User: The target is a DUF1659 domain-containing protein from Selenomonas, possibly just one domain of it: MPTIRSKQTTTLKITRVKGTSSTGKDTHDYVNLSVNPELEDGDVLSIGTKLSNLQQYPVDGISRIDASSLAEEH

The starting binder is a nanobody: EVQLVESGGGLVQPGGSLRLSCAASGFTVSFTRTGWFRQAPGQEREFVAAIGGYSPLTDYSDSAEGRFTISRDNAKNTVYLQMNSLKPEDTGVYFCARRSLSRDDGDYDVWGQGTQVTVSS

A model of the two together, with the target as the first chain:
Amino acid sequence: MPTIRSKQTTTLKITRVKGTSSTGKDTHDYVNLSVNPELEDGDVLSIGTKLSNLQQYPVDGISRIDASSLAEEH
Amino acid sequence: EVQLVESGGGLVQPGGSLRLSCAASGFTVSFTRTGWFRQAPGQEREFVAAIGGYSPLTDYSDSAEGRFTISRDNAKNTVYLQMNSLKPEDTGVYFCARRSLSRDDGDYDVWGQGTQVTVSS
């Protein structure tokens, strides 16, 4: 039974600093955006960096998350 | 390799100013959240200010807001803390620190050895 990969998605995840405690511990939230899975990592990073300048909170990280479904073919 | 070296501390009168420098090596400050902390004798280390990473936005403690300015010079790979209107309560050892890239929990993983700031008449 061949295995197939389908429903490929790519998420650009921007990690924002929502607060910093008196001891320096940061708390975070995330902005997730669907992007074209065919983009190279450099393009995803460039998009994320430009979007970071529009955020009202400091941006601590830019990540790429790729996901897909796996199944058996008949 | 990865190091942070603070400089610019000293003795200053109340109301005076100092500029601290944090020279980084082994990583770039351009996209790395970097902060300043301070510790007075017998007290826990406390947050003062932080800048970035991927955005130039800054965070300040309540005690620093309005008096201190954190900045960075990417060409020199250096982070600065301009401290104005200094008070005796600002006395302590000031540390520069880098936000850990391998963790999401907000910990700082690289620390300098510190520079002494003393505010007294």

Where do they meet?

Model: Along the target's Val17 to His28 and Leu45 to Ile62 stretches, numbering each chain sequentially rather than by an antibody scheme. Binder Arg33 in CDR1 forms a salt bridge with target Asp26, and binder Arg99 in CDR3 bridges to target Asp26 and Asp60. In CDR2, Tyr54 lies against target Leu45, Val59 and Ile62, while framework Phe37 and Phe47 cover the turn around target Gly24. All structures and outcomes here come from computation, not experiment.

User: What happens on changing binder Leu57 to Asn?

Model: The mutant scores level with the starting design, which remains the incumbent, our best so far. Leucine rests on the target's Gln56, Tyr57 and Pro58 loop. Asparagine gives up Gln56 but hydrogen bonds to the target's Gln55 backbone, apparently an even trade.

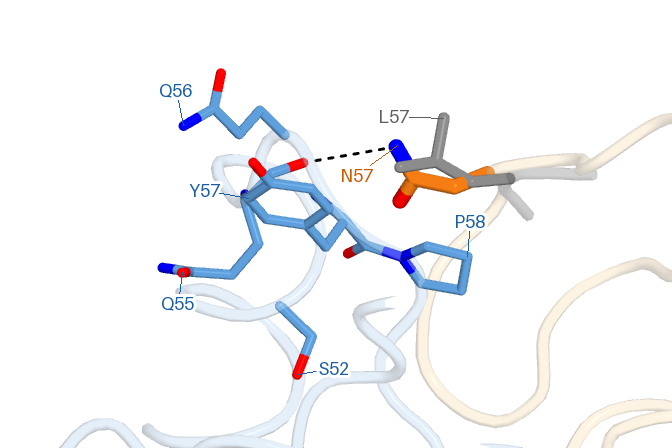
Leu57 to Asn, with the old side chain gray, the new one orange, and target residues including Gln55, Tyr57 and Pro58 blue. In every panel, a dashed line is a polar contact in that particular model; the discussion ignores those that don't recur across predictions.

User: And Phe31 to Val, in CDR1?

Model: It underperforms in silico. Phenylalanine only grazes target Thr49, and the mutant has no reliable predicted placement, so the contacts do not explain the loss.

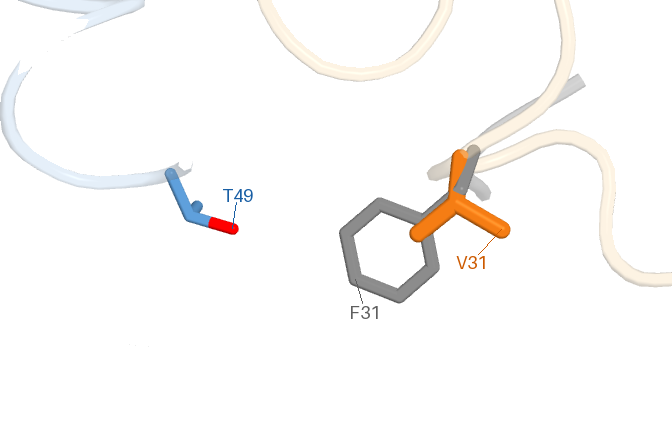
Phe31 to Val beside target Thr49.

User: What about Arg33 to Tyr with Tyr54 to Val?

Model: That scores far below the incumbent, with no dependable model of the complex. Arg33 supplies a salt bridge to target Asp26 and a hydrogen bond to target Thr20, while Tyr54 covers a hydrophobic patch. Losing the charge, the ring or both could be responsible.

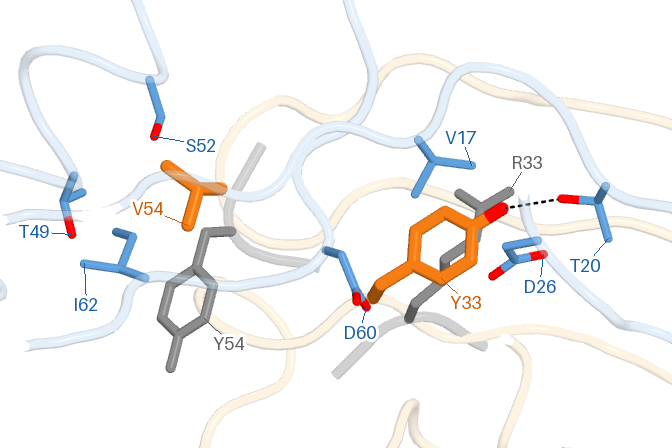
Arg33 to Tyr and Tyr54 to Val, with target Val17, Thr20, Asp26, Asp60 and Ile62.

User: How does Leu57 to Ile fare with Tyr108 to Trp?

Model: The pair outperforms in silico, and both changes enter the incumbent. Isoleucine keeps leucine's loop contacts. In CDR3, tyrosine only skims target Gly24 and Asp26, whereas tryptophan, whose ring NH is a donor, hydrogen bonds to the Gly24 backbone. Binder Tyr54 and Ser55 also trade hydrogen bonds with target Val59 for contacts with target Asn53. Neither change can be credited alone.

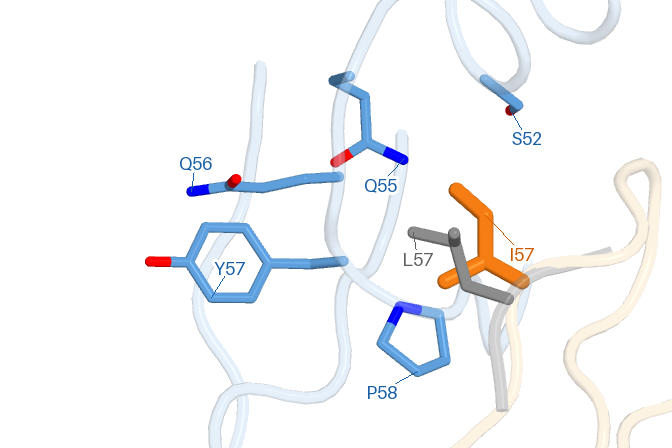
Leu57 to Ile beside target Gln56, Tyr57 and Pro58.

User: Suppose we change Ile57 to Val and Arg99 to Gly?

Model: The mutant scores below the incumbent. Valine touches the same target loop residues as isoleucine, but glycine loses the salt bridges to target Asp26 and Asp60. The missing charge is the likelier cause, though it is not isolated here.

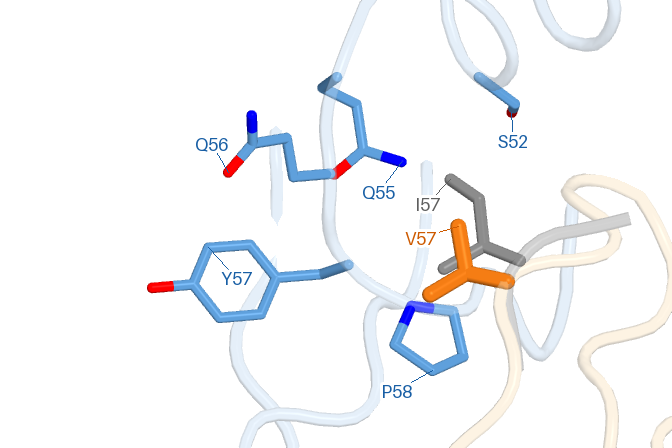
Ile57 to Val near target Gln56, Tyr57 and Pro58.

User: What does Tyr54 to Glu do alone?

Model: It underperforms in silico. Tyrosine lies against target Leu45, Val59, Gly61 and Ile62, and of these glutamate keeps only Leu45. A carboxylate is probably a poor substitute for a broad ring on this nonpolar surface.

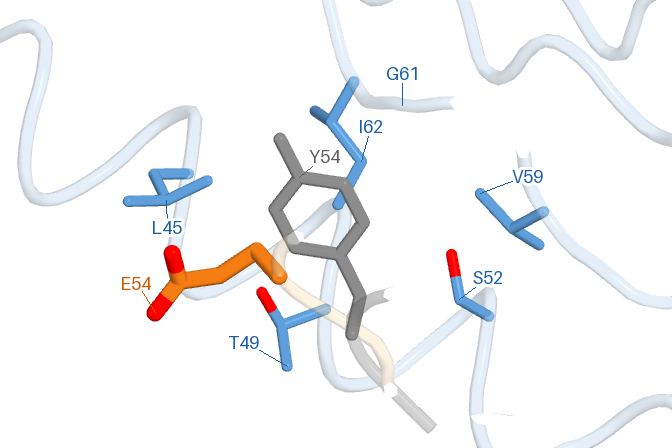
Tyr54 to Glu with target Leu45, Val59, Gly61 and Ile62.

User: And Tyr54 to Gly plus Arg99 to Leu?

Model: This one scores far below the incumbent and cannot be placed with confidence. Glycine has no side chain to cover the hydrophobic patch, and leucine cannot pair with the target's aspartates, so two anchors are plausibly lost together.

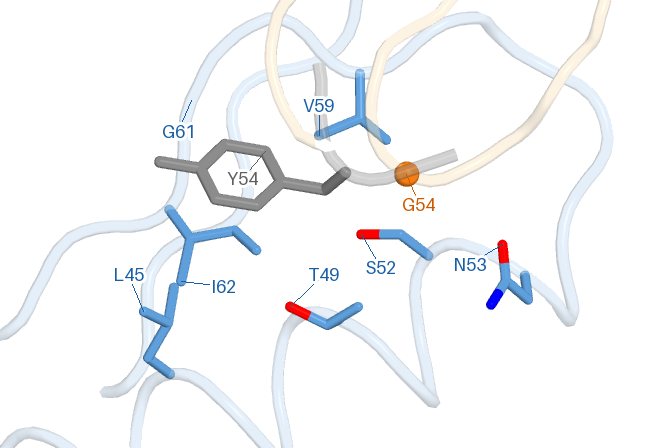
Tyr54 to Gly amid target Leu45, Asn53, Val59 and Ile62.

User: What of Tyr54 to Ile with Ser55 to Leu?

Model: It underperforms by a wide margin in silico, leaving no trustworthy structure. Isoleucine is hydrophobic but lacks tyrosine's reach and flat face. Leucine may crowd the spot where the small serine meets Ser52 and Asn53 on the target's helix. Either could matter.

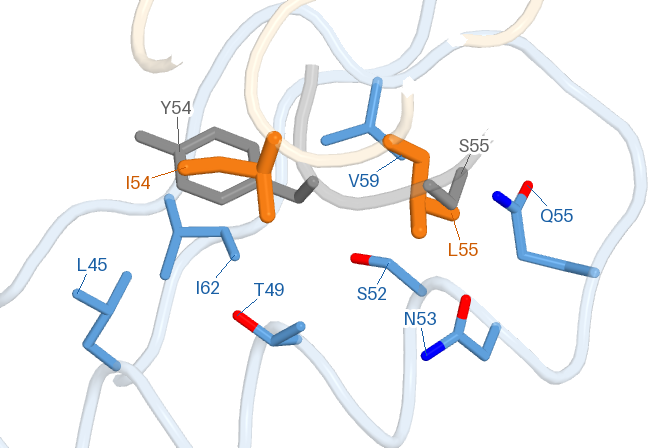
Tyr54 to Ile and Ser55 to Leu, with target Leu45, Ser52, Asn53 and Ile62.

User: How about Ser55 to Met with Ile57 to Val?

Model: The mutant scores far below the incumbent, and its docking is uncertain. Since valine preserves the target loop contacts in an earlier mutant, suspicion falls on fitting a long methionine against the target's helix, although that remains an inference.

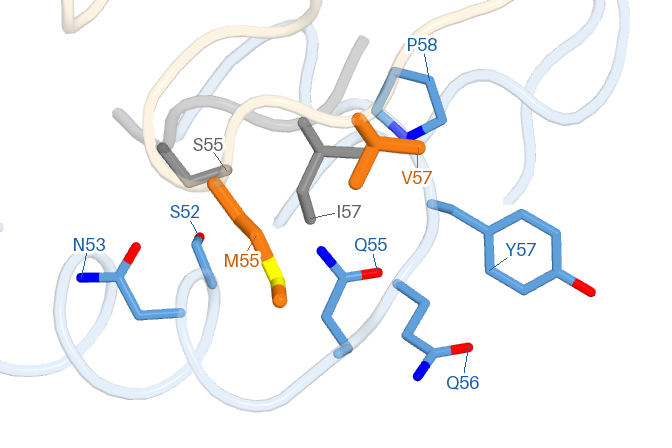
Ser55 to Met and Ile57 to Val, with target Ser52, Asn53, Tyr57 and Pro58.

User: Take Ser55 to Arg together with Trp108 to Met.

Model: They underperform heavily in silico, with no reliable arrangement to inspect. Arginine brings bulk and charge to serine's place by the helix, and methionine's side chain cannot replace tryptophan's hydrogen bond to target Gly24. Their effects cannot be separated.

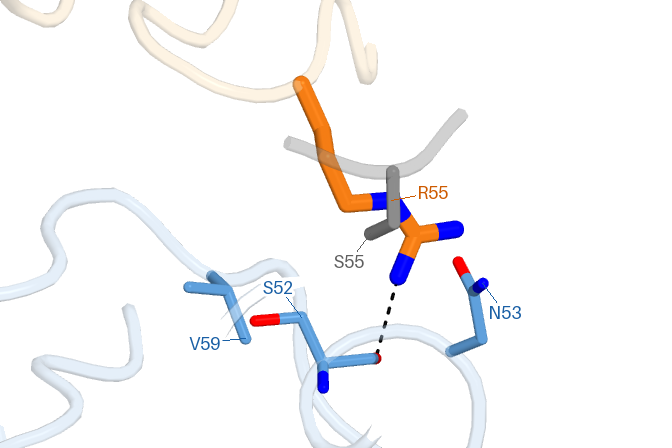
Ser55 to Arg near target Ser52, Asn53 and Val59.

User: What comes of Arg99 to Gly with Asp104 to Glu?

Model: It scores below the incumbent. Neither acid at binder position 104 holds a lasting target contact, while glycine merely brushes target Asp60 and loses arginine's salt bridges. This again suggests that the target's acidic pair favors a positive partner.

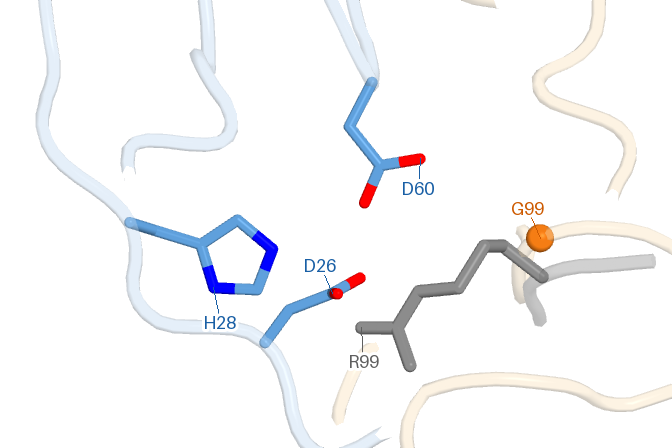
Arg99 to Gly facing target Asp26, His28 and Asp60.

User: And Ile57 to Leu with Trp108 to Leu?

Model: That mutant scores far below the incumbent and yields no convincing complex. Leu57 already fits the target loop in the starting design, which points toward position 108, where leucine offers neither an aromatic ring nor a side-chain donor for target Gly24.

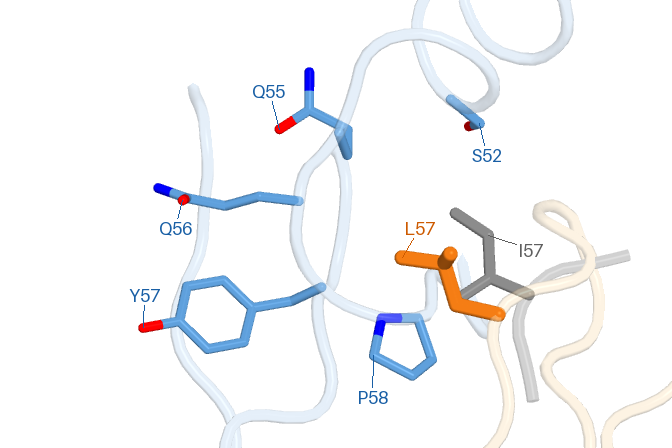
Ile57 to Leu alongside target Gln56, Tyr57 and Pro58.

User: What about Ser55 to Asp by itself?

Model: It underperforms in silico. Serine sits against target Ser52 and Asn53, whereas aspartate makes only glancing contact there, and binder Tyr54 loses its backbone hydrogen bond to target Asn53. Even a modestly larger, charged side chain seems to disturb the fit.

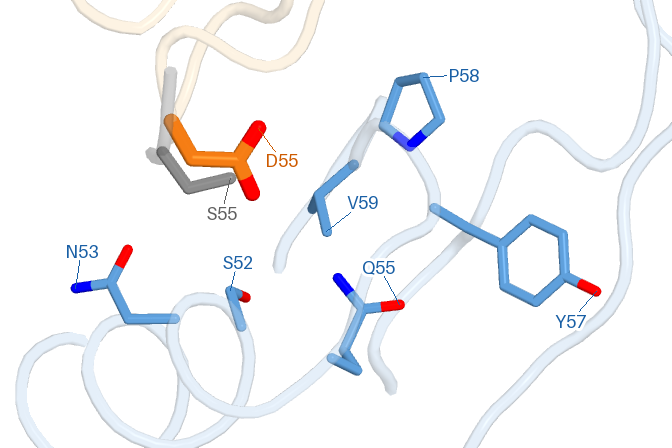
Ser55 to Asp with target Ser52, Asn53 and Gln55.

User: How do Gly52 to Leu and Arg99 to His fare together?

Model: They score far below the incumbent, with no credible placement. Binder Gly52 lies just at the edge of target Pro58 and Val59, where leucine may lack room. Histidine is shorter than arginine and mostly neutral, so the salt bridges probably suffer too.

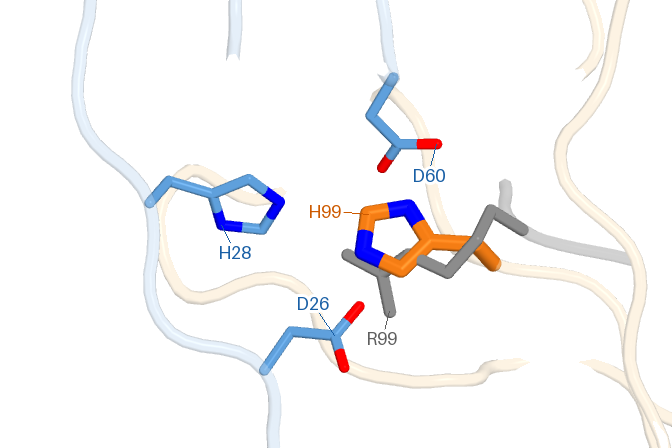
Arg99 to His opposite target Asp26, His28 and Asp60.

User: What if the only change is Trp108 to Asp?

Model: The mutant underperforms in silico. The hydrogen bond to target Gly24 disappears, and aspartate finds no stable partner on the target. Binder Arg99 also loses its bridge to target Asp60, so the cost may extend beyond the changed residue.

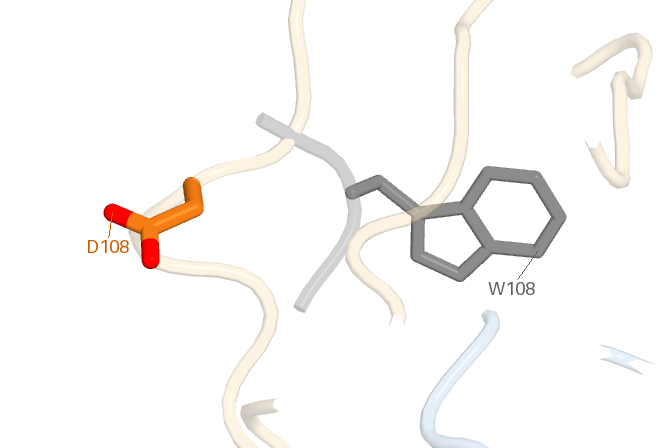
Trp108 to Asp, with the old binder overlaid on the new pose and no target residue near enough to draw.

User: And Arg99 to Lys?

Model: It scores above the incumbent and replaces it. Lysine retains the salt bridges to target Asp26 and Asp60 and adds a hydrogen bond to target His28. Its compact charged tip may suit this cluster better than arginine's broad one.

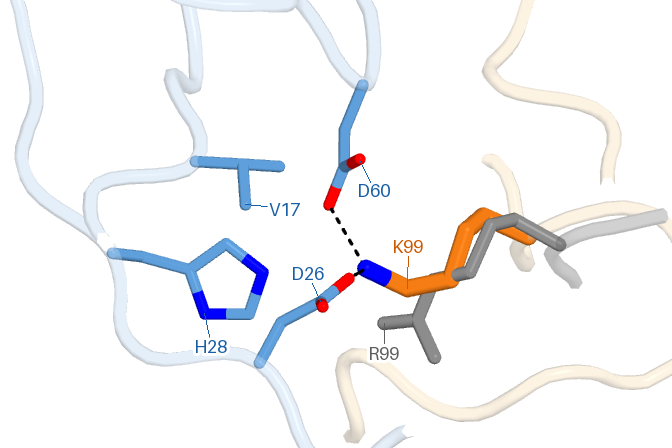
Arg99 to Lys among target Val17, Asp26, His28 and Asp60.

User: What follows from Phe31 to Lys with Arg103 to Tyr?

Model: The pair underperforms in silico. Tyrosine touches and hydrogen bonds to target Lys13, where arginine has no persistent contact, but lysine loses phenylalanine's faint contact with target Asp60 and Gly61. These contacts hardly explain the result, though the earlier valine mutant also suggests that Phe31 matters.

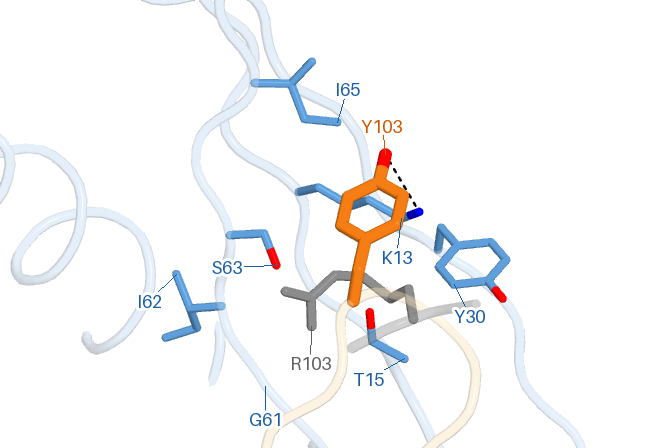
Arg103 to Tyr near target Lys13, Thr15 and Tyr30.

User: How about Gly53 to Ala with Gly106 to Asp?

Model: This mutant outperforms the incumbent in silico, and both changes are kept. Alanine preserves glycine's backbone hydrogen bond with target Val59 and adds nonpolar contact with it. Binder position 106 goes from brushing target His28 to placing a negative charge near target Asp26 and Asp60, which would normally be unfavorable. Alanine is the easier explanation, but neither change is tested alone.

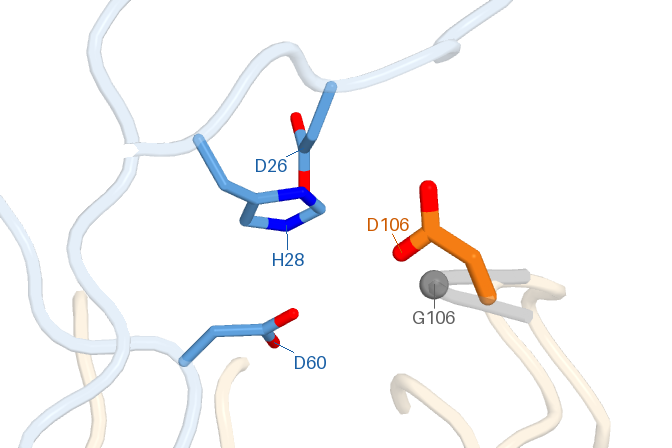
Gly106 to Asp near target Asp26, His28 and Asp60.

User: Which design comes out best overall?

Model: The one carrying Gly53 to Ala, Leu57 to Ile, Arg99 to Lys, Gly106 to Asp and Tyr108 to Trp: EVQLVESGGGLVQPGGSLRLSCAASGFTVSFTRTGWFRQAPGQEREFVAAIGAYSPITDYSDSAEGRFTISRDNAKNTVYLQMNSLKPEDTGVYFCARKSLSRDDDDWDVWGQGTQVTVSS

It scores far above the starting design, and its interface is predicted with moderate confidence.

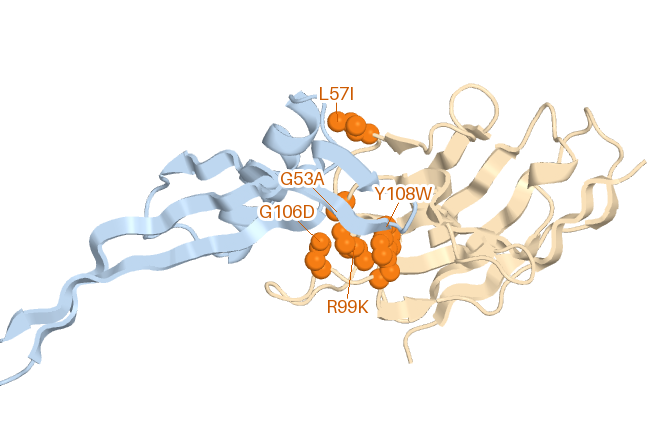
The whole final complex, with the target pale blue, the binder pale orange and side chains that differ from the start as orange spheres.

User: So what does this target want from a binder?

Model: The predictions favor a positive charge at binder position 99, lysine over arginine, facing target Asp26 and Asp60. In CDR2 they favor tyrosine at 54 on the patch around target Leu45 and Ile62, and a small serine at 55 against the target's helix. The best design also has Ala53 on target Val59, Ile57 on the target's Gln56 to Pro58 loop, and Trp108 bonding to target Gly24, although each arrives with a second change. Binder Arg33, Phe37 and Phe47 hold the target's Val17 to Asp26 stretch, and binder Phe31 is worth keeping despite its sparse contacts.

The predictions disfavor acids at binder positions 54, 55 and 108. On the less direct evidence of paired changes, they also argue against bulky residues at 55, smaller side chains at 54 and 108, and removing the charge at 99.